Side-chain changes in a minibinder against a Prevotellaceae integrase core domain

The target is an integrase core domain protein from Prevotellaceae, and its sequence may be one domain of a longer chain. The site is a set of strands and adjoining loops, with hydrophobic side chains bordered by charged ones. All structures and binding outcomes described here are computed, not measured.

Target sequence: MLIPPIPNRVSIEQRPEDASGQTMGDWEMDTIVGKDGKGAIVTLVEKKSSFMLMEKLDTGKQAVPLAHTVVNLLKELPVPIRTITTDNGSEFAAHEIIARELGTVVYFAHPYCSWEKGV

Starting design, a 64-residue minibinder: MDAVSENAKKAIAALQDFLKDSGDDFPPELKDLFKEIPELAPVKNGEDVYKALREVLKLYKRFR

Predicted complex (target, then binder):
């Protein structure tokens, strides 16, 4: 694997079957990395409403700063946070910080099956 | 302006800042779409703005 393992990954297969965007609280998380690795942005989409949060990652794809950014984006919102689904990017290695701080679970799509998170 | 519109403006600003830092090597179609999004927020509902942002991000990932 070219990317370090993500510890304690929770597979999308363990995600509730009704996390399909029919009710509020199911989020999709993604990152977009700039040209030549310059800059990064994290996005969070609430699947029912299409509500989108977006934040520039000043430290790029570093996992702990990303996790803190995600927590800060979500913890003050009056929107439920039941599930967060993402791909297997190494930038999500600190997902347990997100899960702990928000009282949620971060689910990981199967390798090579990024469509499973509904993006 | 409600909370949805304010959040959409914040998302647009974050994307603009990211694109400024990441470089200039985009197809003309993407550059034109990116310039149109800020003008949508005052006249469109938040869902339309979010859809436009998702399309820009999808195109960016494809051309990157």
């Amino acid at each position: 694997m070219l990317i370090p393992p993500i510890p304690n990954r929770v597979s999308i297969e363990q995600r509730p079957e009704d996390a399909s965007g029919q009710t509020m609280g199911d989020w999709e998380m993604d990152t977009i990395v700039g040209k030549d690795g310059k800059g990064a942005i994290v996005t969070l989409v609430e699947k029912k409403s299409s509500f989108m949060l977006m934040e520039k990652l000043d430290t790029g794809k570093q996992a702990v700063p990303l996790a803190h950014t995600v927590v800060n984006l979500l913890k003050e919102l009056p929107v439920p946070i039941r599930t967060i689904t993402t791909d297997n990017g190494s930038e999500f290695a600190a997902h347990e910080i997100i899960a702990r701080e928000l009282g949620t679970v971060v689910y990981f799509a199967h390798p090579y099956c990024s469509w499973e998170k509904g993006v | 302006m409600d909370a949805v519109s304010e959040n959409a403006k914040k998302a647009i600003a974050a994307l603009q800042d990211f694109l400024k830092d990441s470089g200039d090597d985009f197809p003309p179609e993407l550059k034109d779409l990116f310039k149109e999004i800020p003008e949508l927020a005052p006249v469109k509902n938040g869902e339309d703005v979010y859809k436009a942002l998702r399309e820009v991000l999808k195109l960016y990932k494809r051309f990157r």

The binder meets the site mainly through helices 1 and 3. Each step alters the best design so far, initially the starting design, and is compared with it. Changed residues always belong to the binder.

Step 1. Y60T and R64I alter helix 3 and the tail beyond it. Tyr60 rests on target Ile32, and Arg64 hydrogen-bonds to the backbone of target Val33. The pair lowers predicted affinity for the target. The variant has no reliable placement, so its contacts are unknown. Threonine probably covers less of Ile32, and an isoleucine side chain cannot hydrogen-bond, but either change could be responsible.

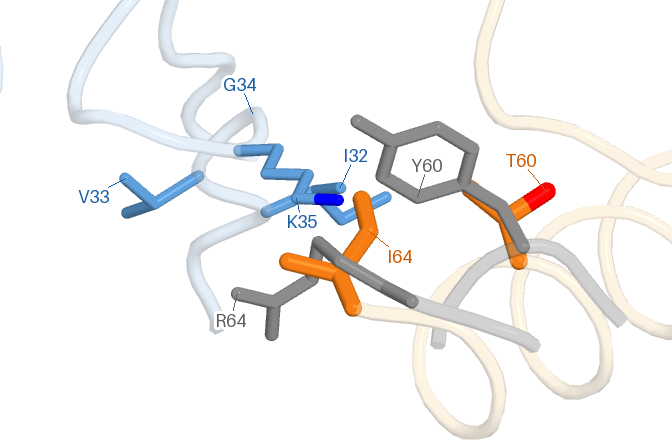
Y60T and R64I beside target Ile32, Val33, Gly34 and Lys35, with old side chains gray, new ones orange and target residues blue. These views use one predicted model apiece and draw its polar contacts as dashes; a bond that most other predictions lack is treated as absent in the text.

Step 2. E47Y and Y50M both lie in helix 3. Glu47 has no lasting target contact, while Tyr50 lies against target Ser50, Phe51 and Met52. The variant is predicted to outperform the starting design, and both changes are carried forward. Tyr47 hydrogen-bonds to the backbone of target Ser49, and Met50 keeps the contact with Met52. The gain may come from the added bond, from a flexible methionine fitting the hydrophobic strand, or from both.

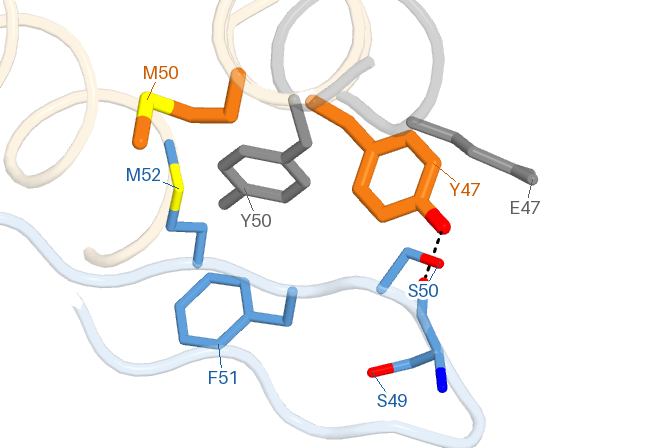
E47Y and Y50M with target Ser49, Ser50, Phe51 and Met52.

Step 3. V4Y and L15E change helix 1, where Val4 grazes target Phe51 and Leu15 lightly contacts target Ile41 and Met54. In the prediction, this is a large downgrade, with no dependable binding arrangement. A charge beside hydrophobic Ile41 and Met54 is plausibly costly, although the bulk of Tyr4 may also contribute.

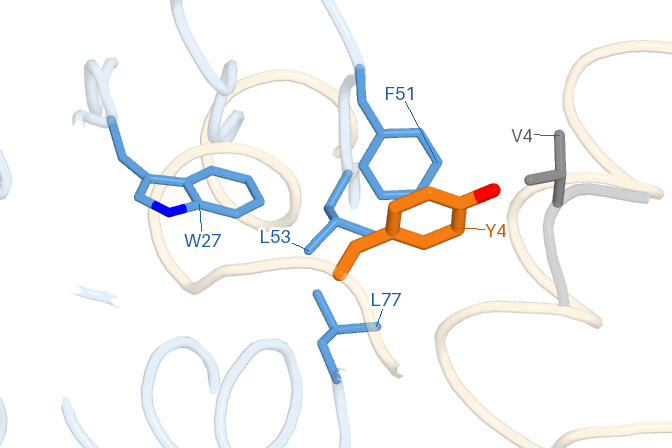
V4Y, laid onto the earlier design's pose, with target Trp27, Phe51, Leu53 and Leu77.

Step 4. D25N is paired with Y60F. Asp25, in a loop, touches target Lys35 and hydrogen-bonds to its backbone; Tyr60 contacts target Ile32 and now also bonds to the backbone of Val33. Against the best design so far, predicted affinity falls and the binder's position becomes uncertain. The pair removes a negative charge near a lysine and a hydroxyl near the target backbone, and this step alone cannot separate the two.

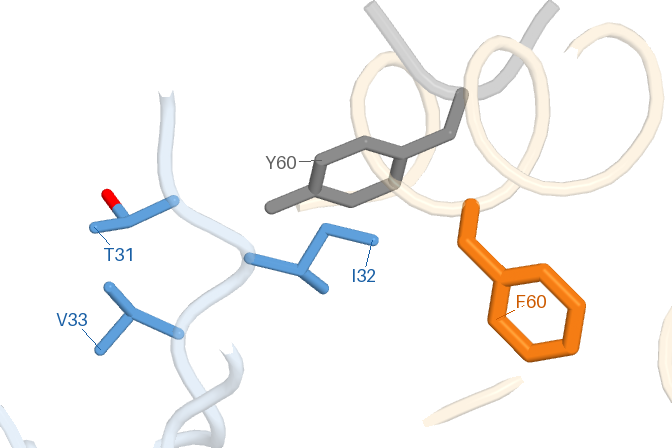
Y60F with target Thr31, Ile32 and Val33.

Step 5. L15N and D25R replace the leucine near target Ile41 and Met54 and the aspartate bonded to target Lys35. The variant is predicted to underperform the best design so far by a wide margin and cannot be placed reliably. Asparagine brings a polar group to a hydrophobic patch, and arginine puts a positive charge near Lys35. Either or both could do the damage.

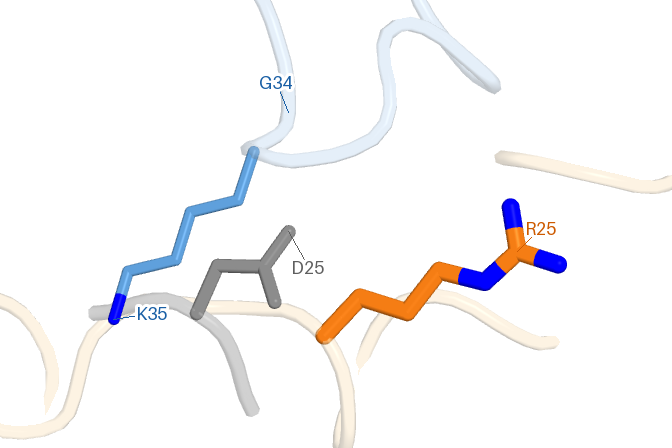
D25R, laid onto the earlier design's pose, with target Gly34 and Lys35.

Step 6. D17A is combined with Y60F. Asp17, in helix 1, forms a salt bridge with target Lys56, and Tyr60 engages target Ile32 and Val33. The computed result is about even, and neither change is kept. Ala17 still touches Lys56 and Phe60 still covers Ile32, but both polar bonds disappear. Binder Leu15 and Leu57 gain contact with target Ile41 and Met54, respectively, while binder Ala14 leaves Lys56. The lost bonds seem dispensable, perhaps offset by this repacking.

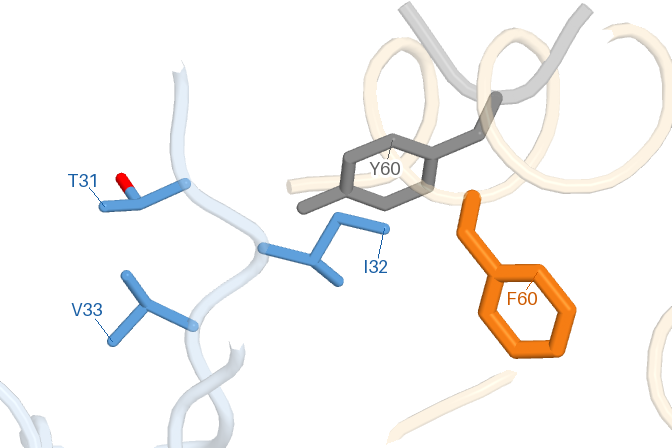
Y60F with target Thr31, Ile32 and Val33.

Step 7. D21L and K61W replace charged residues: Asp21 in helix 1 pairs with target Lys56, and Lys61 in helix 3 with target Asp30. Predicted affinity drops sharply, and no credible complex emerges. Losing both salt bridges is a likely cause, and tryptophan may also be too bulky here, but the individual costs are unknown.

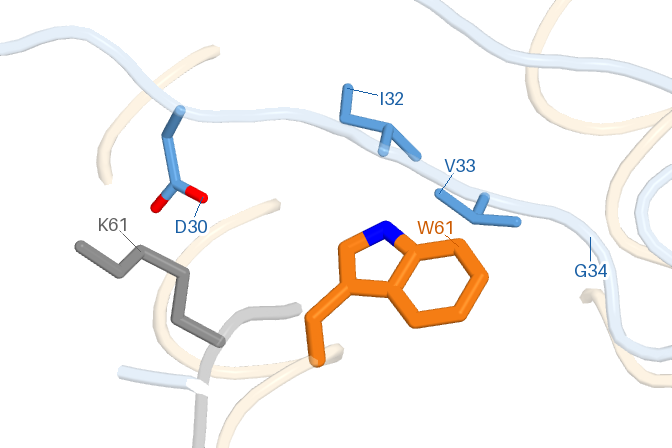
K61W, laid onto the earlier design's pose, with target Asp30, Ile32, Val33 and Gly34.

Step 8. M50Y and L57V alter helix 3, where Met50 touches target Met52 and Leu57 lies across target Ile32 and Met52. The variant is expected to underperform the best design so far, and its placement is doubtful. Valine is shorter than leucine and less suited to a helix, so it may leave a gap. Restoring Tyr50 could also undo part of the gain from step 2.

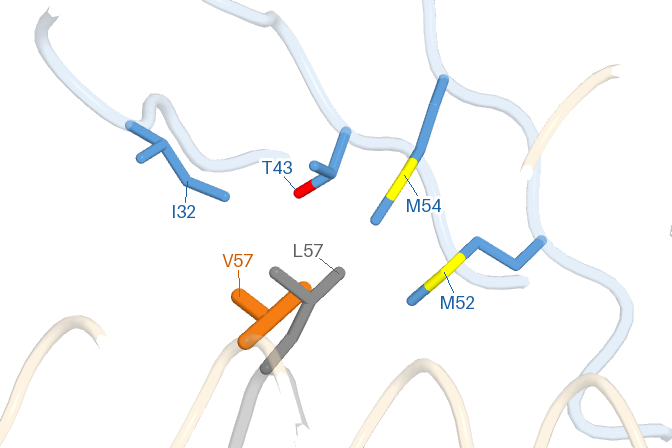
L57V with target Ile32, Thr43, Met52 and Met54.

Step 9. F18A shortens a helix 1 residue whose ring lies against target Ile32, Val33, Gly34, Gly39 and Ile41. The prediction is a large downgrade, without a well-defined complex. The glycines probably leave room for the ring to settle against the backbone and neighboring hydrophobic side chains, a space alanine cannot fill. As a lone change, this marks Phe18 as a likely anchor.

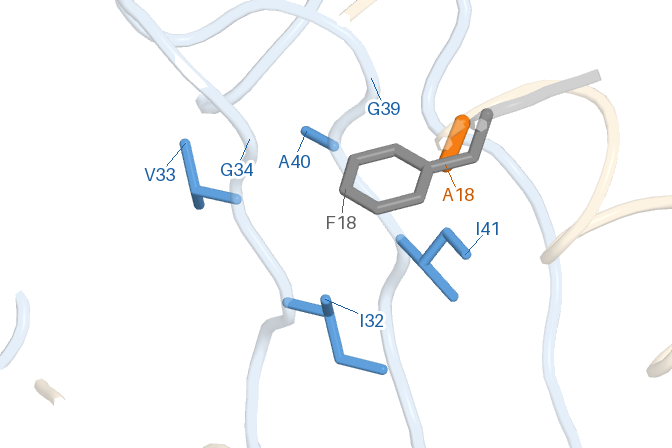
F18A with target Ile32, Val33, Gly34, Gly39, Ala40 and Ile41.

Step 10. D17T replaces the aspartate that touches and pairs with target Lys56. Predicted affinity falls below that of the best design so far, and the binder has no settled position. Loss of the salt bridge is an insufficient explanation, since alanine is tolerated here in step 6. Threonine branches close to the backbone and may disturb helix 1, whereas alanine favors it.

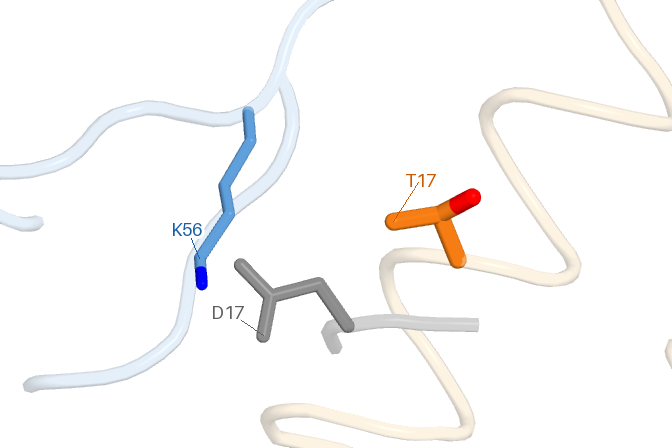
D17T with target Lys56.

Step 11. K10Y and R64K act at opposite ends of the chain. Lys10 has no persistent target contact; Arg64 now pairs with target Asp30 and hydrogen-bonds to the backbone of Thr31. The variant is predicted to underperform the best design so far. Tyr10 touches and hydrogen-bonds to target Glu55, and Lys64 pairs with target Asp30 and Asp87. The Thr31 bond is lost, as is the contact of binder Ala14 with target Lys56. With gains alongside losses, the contacts do not clearly explain the decline.

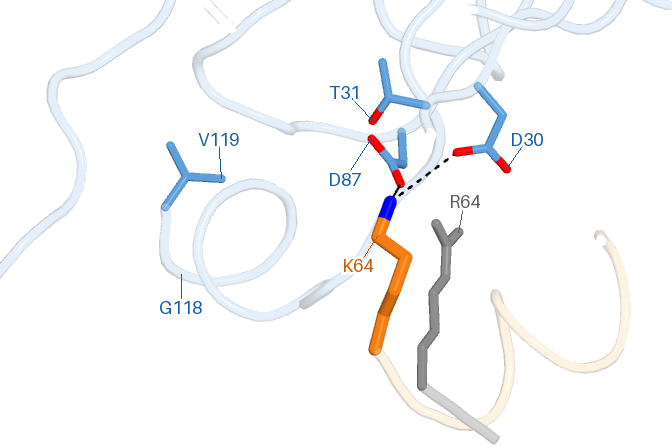
R64K with target Asp30, Thr31, Asp87, Gly118 and Val119.

Step 12. Y60F, now alone, removes the hydroxyl from the ring that contacts target Ile32 and bonds to the Val33 backbone. The computed outcome is essentially a tie, and Tyr60 stays. Phe60 keeps the Ile32 contact without the hydrogen bond, and the surrounding contacts shift as in step 6. The ring therefore appears to matter more than its hydroxyl, which points to D25N as the likelier liability in step 4.

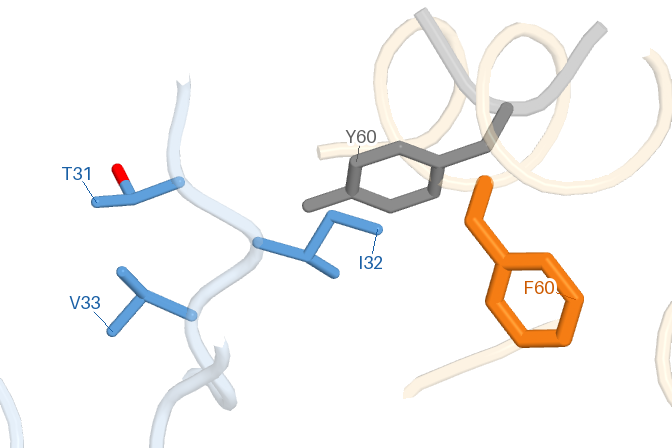
Y60F with target Thr31, Ile32 and Val33.

Step 13. S22A changes a helix 1 residue that only brushes target Gly34 and Gly39. It raises predicted affinity and is carried forward. Ala22 lightly touches target Gly34 and Lys38. Elsewhere, binder Ala14 trades target Lys56 for Met54, Asp25 gains a salt bridge with target Lys35, and Tyr47 reaches target Phe51. Binder Leu53 loses target Met54, and Tyr60 loses its Val33 bond. Alanine's own contacts explain little; it may steady the helix end and help the binder seat.

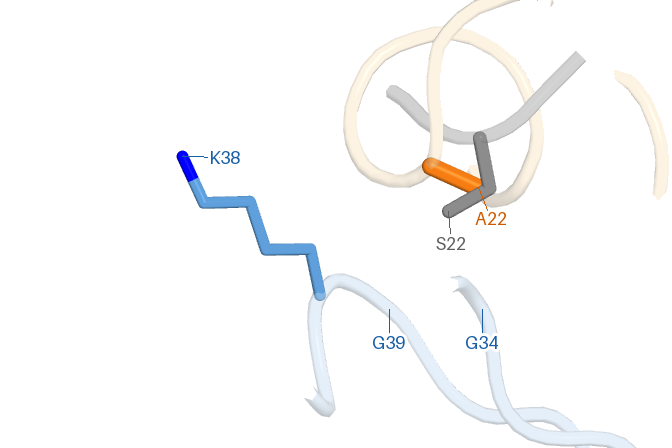
S22A with target Gly34, Lys38 and Gly39.

Step 14. K61R replaces a lysine that pairs with target Asp30, hydrogen-bonds to the Thr31 backbone and sits near the like charge of target Lys117. The variant is predicted to underperform the best design so far. Arg61 retains the salt bridge but not the backbone bond. Binder Leu57 gains target Met52 and Tyr60 regains its Val33 bond, but Ala14 loses target Met54, and Tyr47 and Met50 lose target Phe51. Arginine's broader tip may shift the binder despite carrying the same charge.

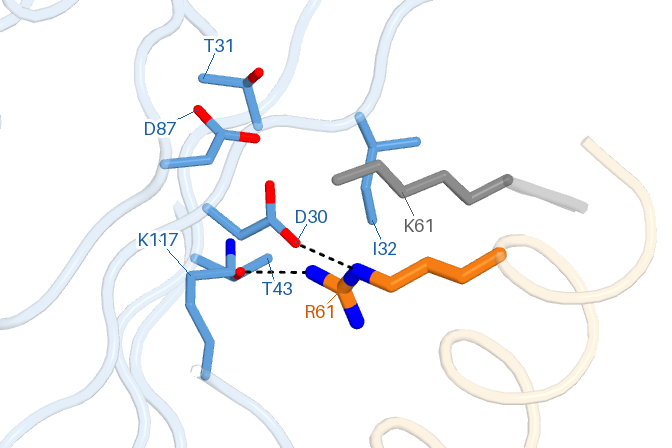
K61R with target Asp30, Thr31, Ile32, Thr43, Asp87 and Lys117.

Step 15. N7V and Y60K alter both contacting helices. Asn7 touches target Phe51 and hydrogen-bonds to the Met52 backbone, while Tyr60 covers target Ile32 and Gly34. The prediction is a steep downgrade, with no trustworthy placement. Valine cannot make the asparagine's bond, and lysine replaces a ring with a charge over hydrophobic surface. Their separate effects are unresolved.

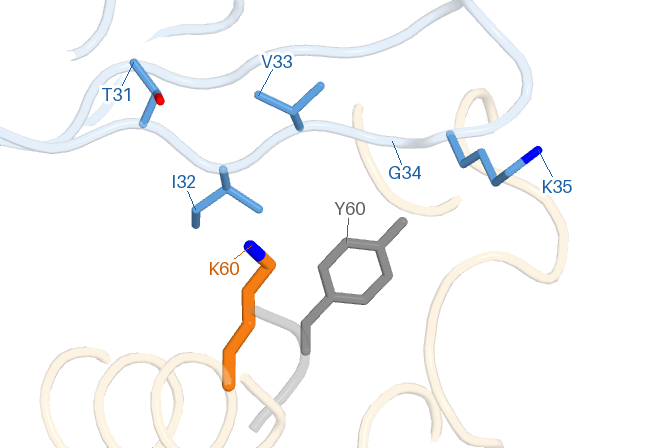
Y60K with target Thr31, Ile32, Val33, Gly34 and Lys35.

Step 16. A14I and K51R change helices 1 and 3. Ala14 contacts target Met54 and Glu55, and Lys51 has no consistent partner. The pair raises predicted affinity, and both changes are kept. Ile14 extends to target Ile41 as well, and Arg51 touches and hydrogen-bonds to target Ser50. Binder Asp17 takes over from Asp21 in pairing with target Lys56, and Arg54 pairs with target Glu28. Target Lys35 loses its salt bridge to Asp25 but gains a backbone-to-backbone bond with Ala22. Fuller hydrophobic packing and the new polar bonds may both contribute.

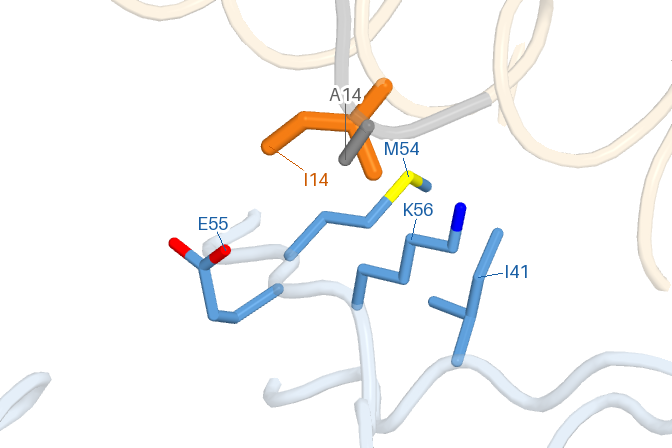
A14I with target Ile41, Met54, Glu55 and Lys56.

The best design overall comes from step 16 and carries A14I, S22A, E47Y, Y50M and K51R. It is predicted to bind far better than the starting design, with a confidently modelled interface.

Final design: MDAVSENAKKAIAILQDFLKDAGDDFPPELKDLFKEIPELAPVKNGYDVMRALREVLKLYKRFR

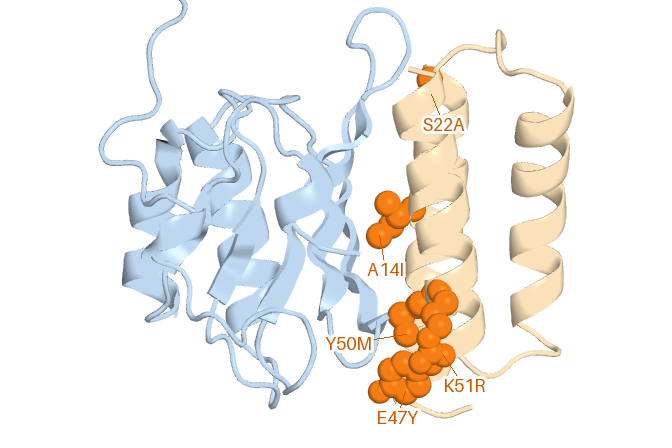
The final complex, with the target pale blue, the binder pale orange and side chains that differ from the start as orange spheres.

The predictions favor a binder that covers target Ile32, Ile41, Phe51, Met52 and Met54 with well-fitted hydrophobic side chains. The clearest requirement is a large one at binder position 18, supplied by phenylalanine. Position 60 accepts either tyrosine or phenylalanine, and alanine is preferred to serine at 22. Ile14, Leu15, Met50 and Leu57 complete the hydrophobic face, though they are tested only in paired changes.

Around that face, the predictions favor polar partners: Lys61 for target Asp30 and the Thr31 backbone and, on less direct evidence, Asn7 for the Met52 backbone, Asp25 near Lys35, and Tyr47 and Arg51 beside Ser49 and Ser50. They argue against alanine at 18, threonine at 17 and arginine at 61. Paired changes also caution against polar residues at 15, shortening Leu57, removing the ring at 60, and replacing both Asp21 and Lys61 with hydrophobic residues.